# An antibody Fv against a CheY receiver domain

A protein surface that mixes exposed aromatic rings with charged side chains poses a chemical problem: a binder must cover the rings without stranding the charges away from water. The site considered here, on the response regulator receiver domain protein (CheY) of Rhodospirillum rubrum, was such a surface. All structures and binding outcomes were computed rather than measured.

Target sequence: MFPSIPRPPSKPPAVLVVEDDPIIGLDLCETFTDLGYVSIHNATSASQALSILETQPIALAVLDYVLERGATSLPVADTLLVRSIPYLFITGVSDYDGFGKGIPFRHATAPRIEKPFVPTTLKATLLLLLRGRPHLLPAAGTTLE

Starting antibody Fv: VH: EVQLVESGGGLIQPGGSLRLSCVVSGFTISGHFMSWIRQAPGKGLEWVSVISLNGNTYYADSVKGRFTISRDSSQNTLYLQMNSLRAEDTAVYYCARVDPPALAWGQGTLVTVSS VL: DIQMTQSPSPLSASVGDRVTITCQASQDILIFLNWYQQKPGKAPKLLIHDTSKLEAGVPSRFSGSGSGTDFTFTISSLQPEDIATYYCQQLYDPKATFGGGTKVEIK

This is the structural model for those sequences.
């Protein structure tokens, strides 16, 4: 008599956008809204992004690597990688050398879109990033298993 | 399928030179960090050299100045030019693609440096 | 370069024993540590990546834990087929440095 455990209702996936330029940040958030995401958190610093990661159930992230005053989103990218949260970069930095000032080698599997981004390119990149995780797409709805 | 096949090992006298080759398939060599790793008989694994996406090269101190890593993207092949060989360079040499989270390895080629 | 210090080496244990191998990094490498098994005459085989994530087909008696500079590899119940040398390896940077290895033998 033990019936199947009811599936919990799915939550809409929450998106973290790390971008300190308010115009680009707004453009990214609008692009995710147009794609159908309803829970979008914009952070303008690494410390704000880390605070959001500690308090919100972030399902995926989009990062600008270089932030103001020589800071980078590296601490955020490392946290996302450690937690297995899918992420991509939208950045002008293309060097994955690991020995220079660019994006470290351990992040080489994260997709990268060079700025300025095109919304259709972002959508295509998200589809590839999330291909094994359809419940993280906005049209996926409730995931059965 | 990812494959890495090393060749060019053999017996050489101290002071001699040898060039190892690693032909790869299932991926394009220029899109990845590529490495040589060696294992002396009865000893542990030792990183030897790596070439980055940008073509920058790095070497273990024990081989610096004597070994040169290079690649030929048109032949999808990684090379290790080994000069001024010493008895302590005797090892199985593995070619590796260095992709997070882990390495992809070849089967290795034996280099023996002996009088 | 990031140095990896592995202990014990060698290690003798009986079938059924819990085996523990430790690995210490010379700097914080977060969770970017792998464990390899090497049997005589064979290339190393990846068992665990990113500290604790088992590769497909790896028996559940193998596990890994740790972070930062201190990492542990465990075989919960040693089997005869587990006779091998085990290596830790950092992949925090592309100079994929290895520990010195732990040869596991049956008593």

Residues were numbered sequentially along each chain, not by an antibody scheme, and binder residues are marked heavy or light. The starting heavy chain met target loop residues Asp95, Asp97, Phe99, Phe105 and Arg106. The light chain shared the last three and also reached Ser84 and the helical residues Asp78, Leu81 and Val82. Each candidate was built on, and compared with, the best design so far, termed the baseline.

## The loops around target Phe99 and Phe105

The first candidate combined light Leu91Ile and light Pro94Ile in CDR-L3. Both original residues packed against target Phe105, and the proline also met Phe99. Introduced together, the changes gave a predicted affinity that was conserved, and the baseline stood. Light Ile94 kept both contacts, light Ile91 only grazed Phe105 and Arg106, and light Asp93 settled against Phe99. These positions appeared to tolerate some variation in nonpolar shape.

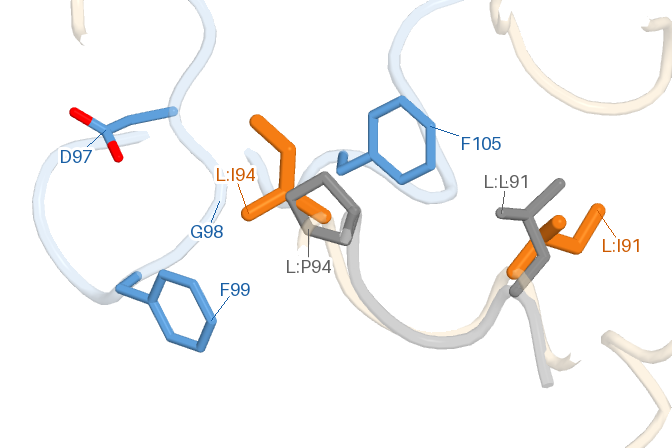
Light Leu91Ile and Pro94Ile near target Asp97, Phe99 and Phe105, with old side chains gray, new ones orange and target residues blue. The close-ups each come from a single predicted structure, whose polar contacts are dashed; the discussion ignores those that don't recur across predictions.

Heavy Phe33Ser was then paired with heavy Pro100Asp. The phenylalanine, in CDR-H1, lay against target Asp97 and Phe105, and the proline, in CDR-H3, against Phe105 and Arg106. The pair severely hurt predicted binding and was discarded. No reliable pose emerged. Replacing two nonpolar neighbors of Phe105 with polar groups plausibly left its ring poorly covered, although the two effects could not be separated.

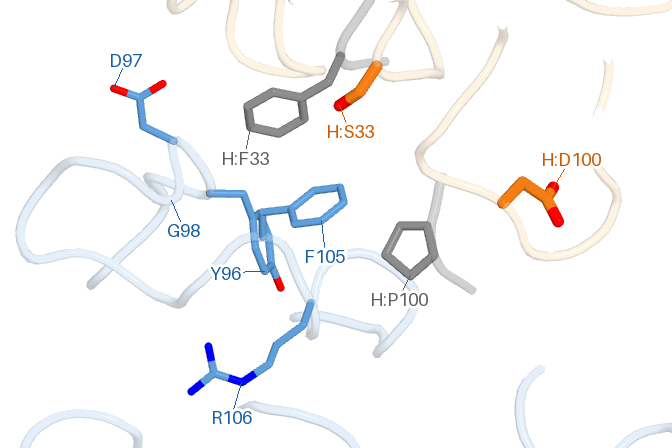
Heavy Phe33Ser and Pro100Asp, superposed on the baseline pose, near target Asp97, Phe105 and Arg106.

Heavy Phe33Val altered the same contact with target Asp97 and Phe105 on its own. With this change, the binder likely ranked far below the baseline, which was kept. The complex again could not be modelled with confidence. Because valine is also hydrophobic, the loss suggested a need for the reach or flat face of the ring.

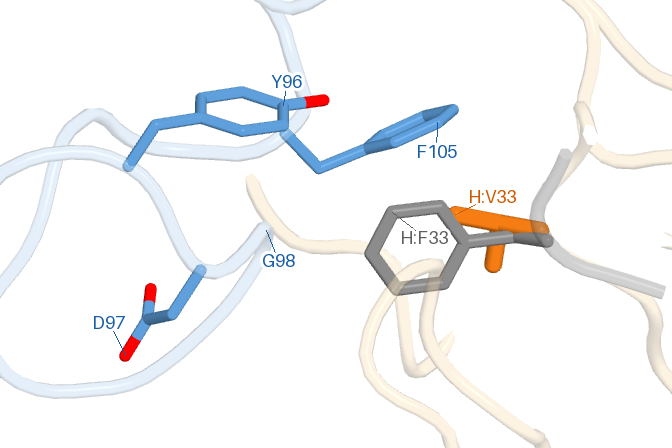
Heavy Phe33Val near target Tyr96, Asp97, Gly98 and Phe105.

Heavy Asp99Asn neutralized a CDR-H3 residue that had no persistent contact with the target. The resulting affinity was predicted to be unchanged, and the change was not adopted. The asparagine merely brushed target Phe105, so the charge here probably mattered little to the interface.

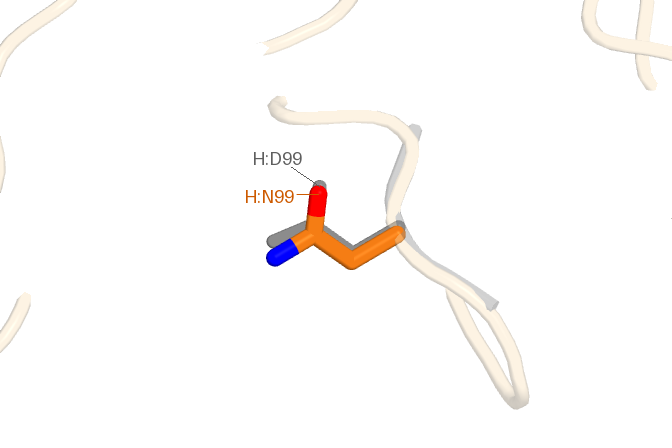
Heavy Asp99Asn, with no target residue close enough to be drawn.

Binding was next evaluated for light Lys95Arg, where the lysine rested on target Phe99. The change neither helped nor hurt predicted binding, leaving the baseline in place. Arginine rested on the same ring, consistent with one long, positively charged side chain standing in for another.

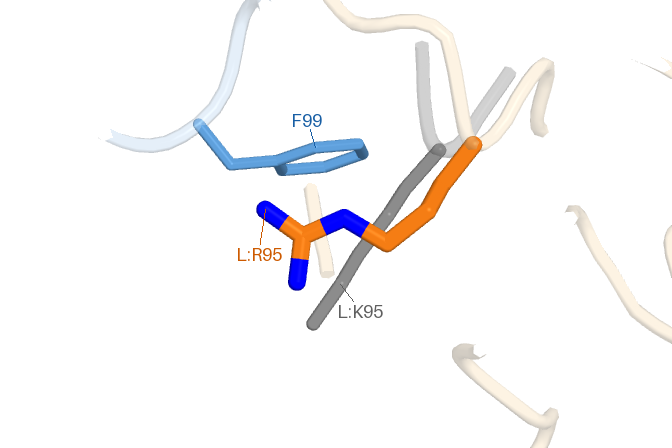
Light Lys95Arg beside target Phe99.

## CDR-H2, CDR-L3 and their neighbors

Heavy Ser52Asn enlarged a CDR-H2 residue that only skimmed target Asp97. This candidate likely ranked alongside the baseline and was set aside. The asparagine made equally faint contact, and its amide apparently found no useful partner.

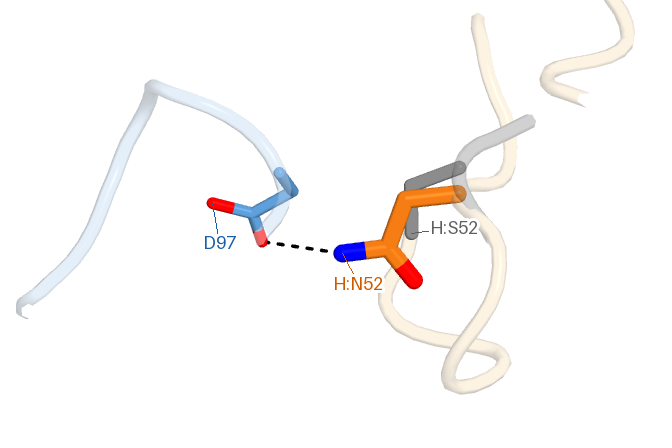
Heavy Ser52Asn beside target Asp97.

Light Asp93Tyr replaced a residue in marginal contact with target Phe105. The predicted affinity was severely compromised, and the aspartate was retained. No dependable pose was obtained, and so faint an original contact did not explain the loss. The aspartate may have supported the shape of CDR-L3, or the tyrosine may have been too bulky.

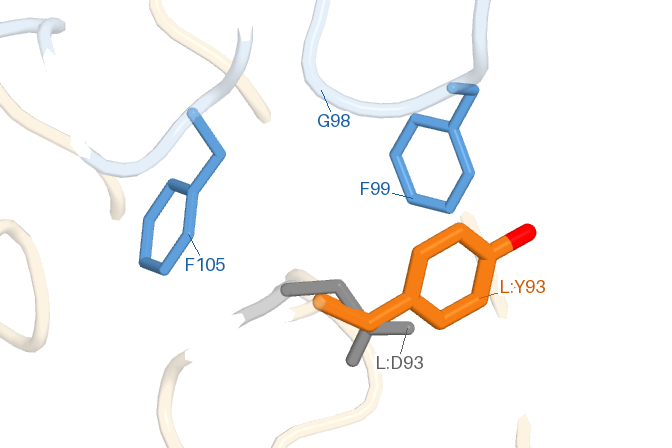
Light Asp93Tyr near target Gly98, Phe99 and Phe105.

Heavy Tyr58Ala was evaluated together with light Lys95Arg. The tyrosine hydrogen-bonded to target Asp97, and both original residues packed against Phe99. The combination helped predicted binding and became the new baseline, carrying both changes forward. Heavy Ala58 still touched Phe99 and heavy Asn56 joined it, while light Arg95 had no steady contact in this model. Removing the tyrosine may have let Phe99 sit closer to CDR-H2, offsetting the lost hydrogen bond. The earlier neutral result for light Lys95Arg pointed toward the alanine, but it was never tested alone and the two may have acted jointly.

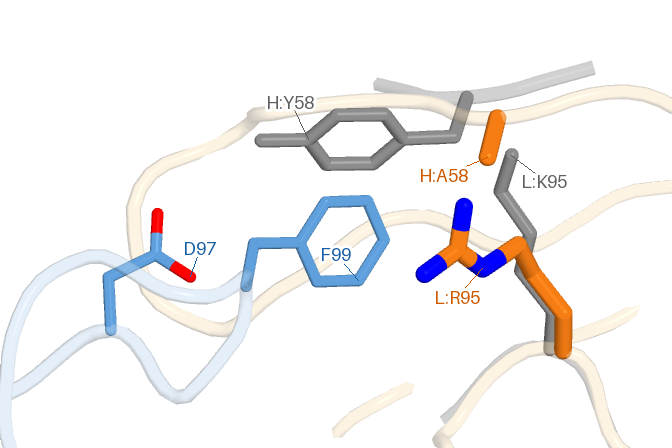
Heavy Tyr58Ala and light Lys95Arg near target Asp97 and Phe99.

Heavy Asn54Ser and heavy Val98Leu followed. The asparagine now lightly touched target Tyr96 and Asp97, and the valine packed against Phe105. With both changes, the binder likely ranked level with the baseline, and neither was kept. Heavy Ser54 grazed Asp97, heavy Leu98 maintained the Phe105 contact, and heavy Pro100 lost its packing on Arg106. The swaps preserved polar and nonpolar character respectively, which may explain their tolerance.

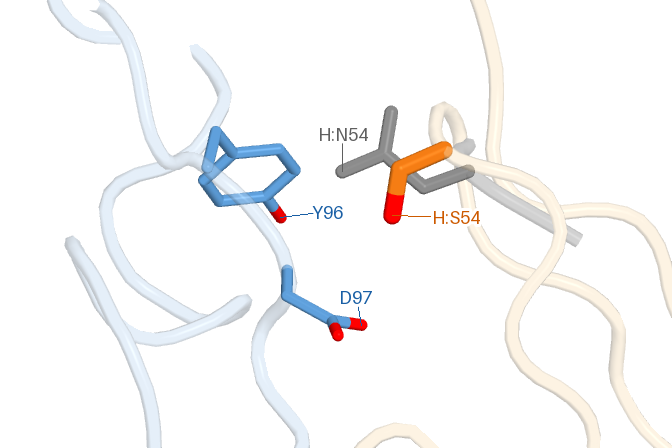
Heavy Asn54Ser near target Tyr96 and Asp97.

Another candidate joined heavy Leu53Pro, at the fringe of target Tyr96, with light Leu91Gly, where the leucine lay on Phe105. Predicted affinity was conserved, and the baseline remained. Heavy Pro53 made no lasting contact, and light Gly91 only brushed Phe105 and Arg106. Meanwhile, heavy Pro100 reached target Ala108 and light Tyr92 hydrogen-bonded to Arg106. These gains may have compensated, or the leucines may have contributed little.

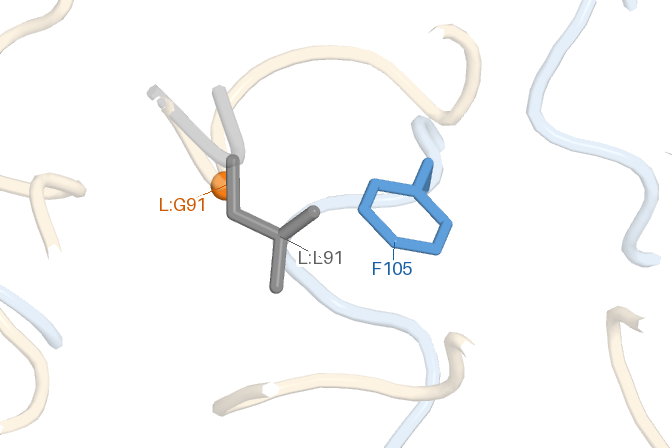
Light Leu91Gly beside target Phe105.

## CDR-H1, CDR-L1 and adjoining contacts

Heavy Phe33Leu was combined with heavy Asn54Arg. In this baseline the phenylalanine packed against target Phe105, while the asparagine skirted Tyr96 and Asp97. The pair greatly hurt predicted binding and was dropped. Heavy Leu33 still touched Phe105, and heavy Arg54 packed against target Asp95 and formed a salt bridge with it. Loss of the ring was a plausible cause, given the valine result, but the arginine could not be excluded.

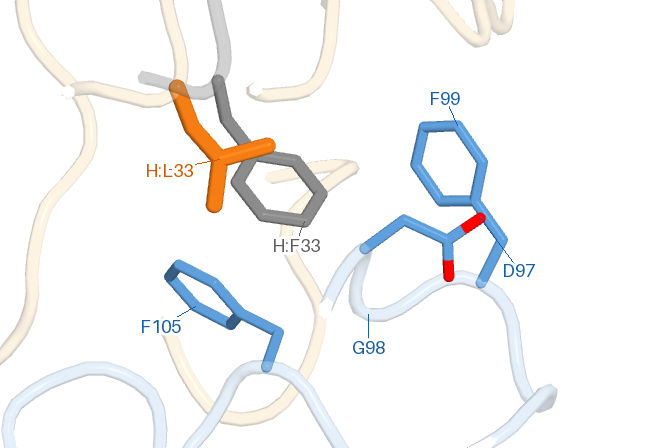
Heavy Phe33Leu near target Asp97, Gly98, Phe99 and Phe105.

Light Phe32Glu placed a charge in CDR-L1, where the ring had contacted target Leu81 and Arg106. This binder likely ranked far below the baseline and was not pursued. The glutamate packed against Arg106 and formed a salt bridge with it, but the pose shifted. Light Leu30 and Ile31 lost their contacts with target Asp78 and Val82, and heavy Asn56 lost its hydrogen bond to Asp97. New packing of heavy Phe33 on Ala108 and heavy Leu53 on Thr109 did not make up the difference. A carboxylate probably suited the nonpolar surface around Leu81 poorly.

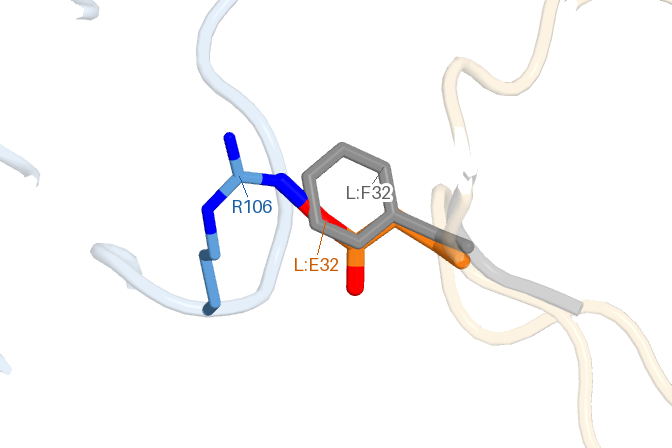
Light Phe32Glu beside target Arg106, with the two binder models superposed.

Heavy Phe33Val was revisited on the current baseline, again replacing the ring that lay on target Phe105. Predicted affinity was compromised, though less sharply than before, and phenylalanine stayed. The valine still contacted Phe105, but heavy Ala58 no longer packed against Phe99. The ring thus seemed to help seat the heavy chain across both target phenylalanines.

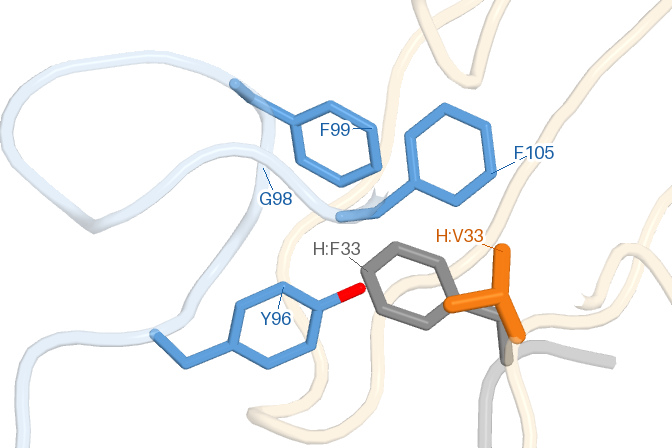
Heavy Phe33Val near target Tyr96, Gly98, Phe99 and Phe105.

Binding was also evaluated for light Phe32Val, which shortened the side chain lying against target Leu81 and Arg106. The change helped predicted binding and was adopted. Valine barely reached either residue, but light Ile31 gained packing on Leu81, heavy Pro101 met Thr109, and heavy Asn54 hydrogen-bonded to the backbone of Tyr96. A smaller side chain probably let both chains settle more closely, without the charge that glutamate had introduced.

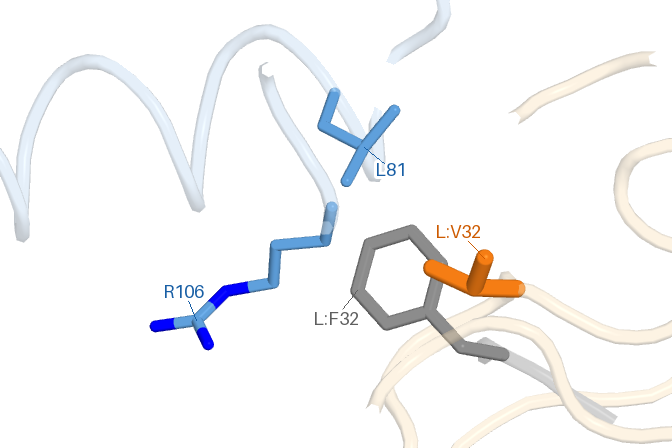
Light Phe32Val near target Leu81 and Arg106.

## The interface as a whole

The best design carried heavy Tyr58Ala, light Lys95Arg and light Phe32Val. It was predicted to bind far better than the starting Fv, with a confidently modelled interface.

Final sequence: VH: EVQLVESGGGLIQPGGSLRLSCVVSGFTISGHFMSWIRQAPGKGLEWVSVISLNGNTAYADSVKGRFTISRDSSQNTLYLQMNSLRAEDTAVYYCARVDPPALAWGQGTLVTVSS VL: DIQMTQSPSPLSASVGDRVTITCQASQDILIVLNWYQQKPGKAPKLLIHDTSKLEAGVPSRFSGSGSGTDFTFTISSLQPEDIATYYCQQLYDPRATFGGGTKVEIK

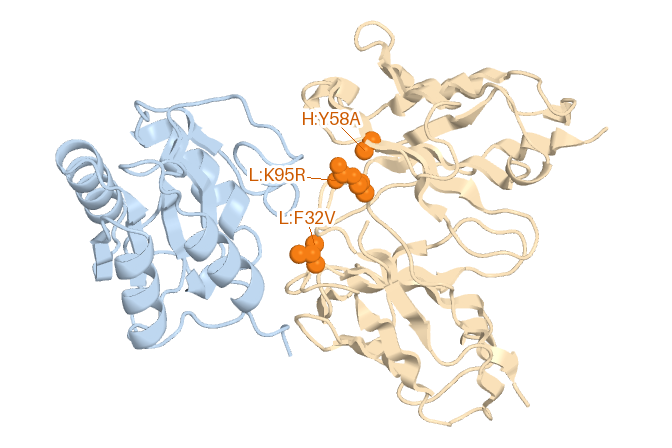
The final complex, with the target pale blue, the binder pale orange and side chains that differ from the start as orange spheres.

The predictions favored close, largely nonpolar coverage of the two target phenylalanines. Phe105 was enclosed by heavy Phe33 and Pro100 and light Leu91 and Pro94. Of these, the aromatic ring at heavy 33 had the clearest support, whereas light 91 and 94 tolerated the substitutions tried. Phe99 was covered by heavy Val50, Ser52, Asn56 and Ala58, with light Pro94 and Arg95. A small residue at heavy 58 was favored there, at least alongside light Arg95.

At the helix, the predictions favored a small nonpolar residue at light 32, with aliphatic light Leu30 and Ile31 covering target Asp78, Leu81 and Val82. Neutral polar groups supplied the hydrogen bonds: heavy Asn54 to the Tyr96 backbone, heavy Asn56 to Asp97, the heavy Pro100 backbone to Thr109, and light Tyr92 to Arg106. Light Lys53 ended near the like charge of target Arg133, a possible liability that went untested.

The predictions disfavored removing the ring at heavy 33, placing an acid at light 32, or replacing light Asp93 with tyrosine. Both candidates that gained a salt bridge fared far worse, so an added ion pair was, in these models, no substitute for a close fit across the site.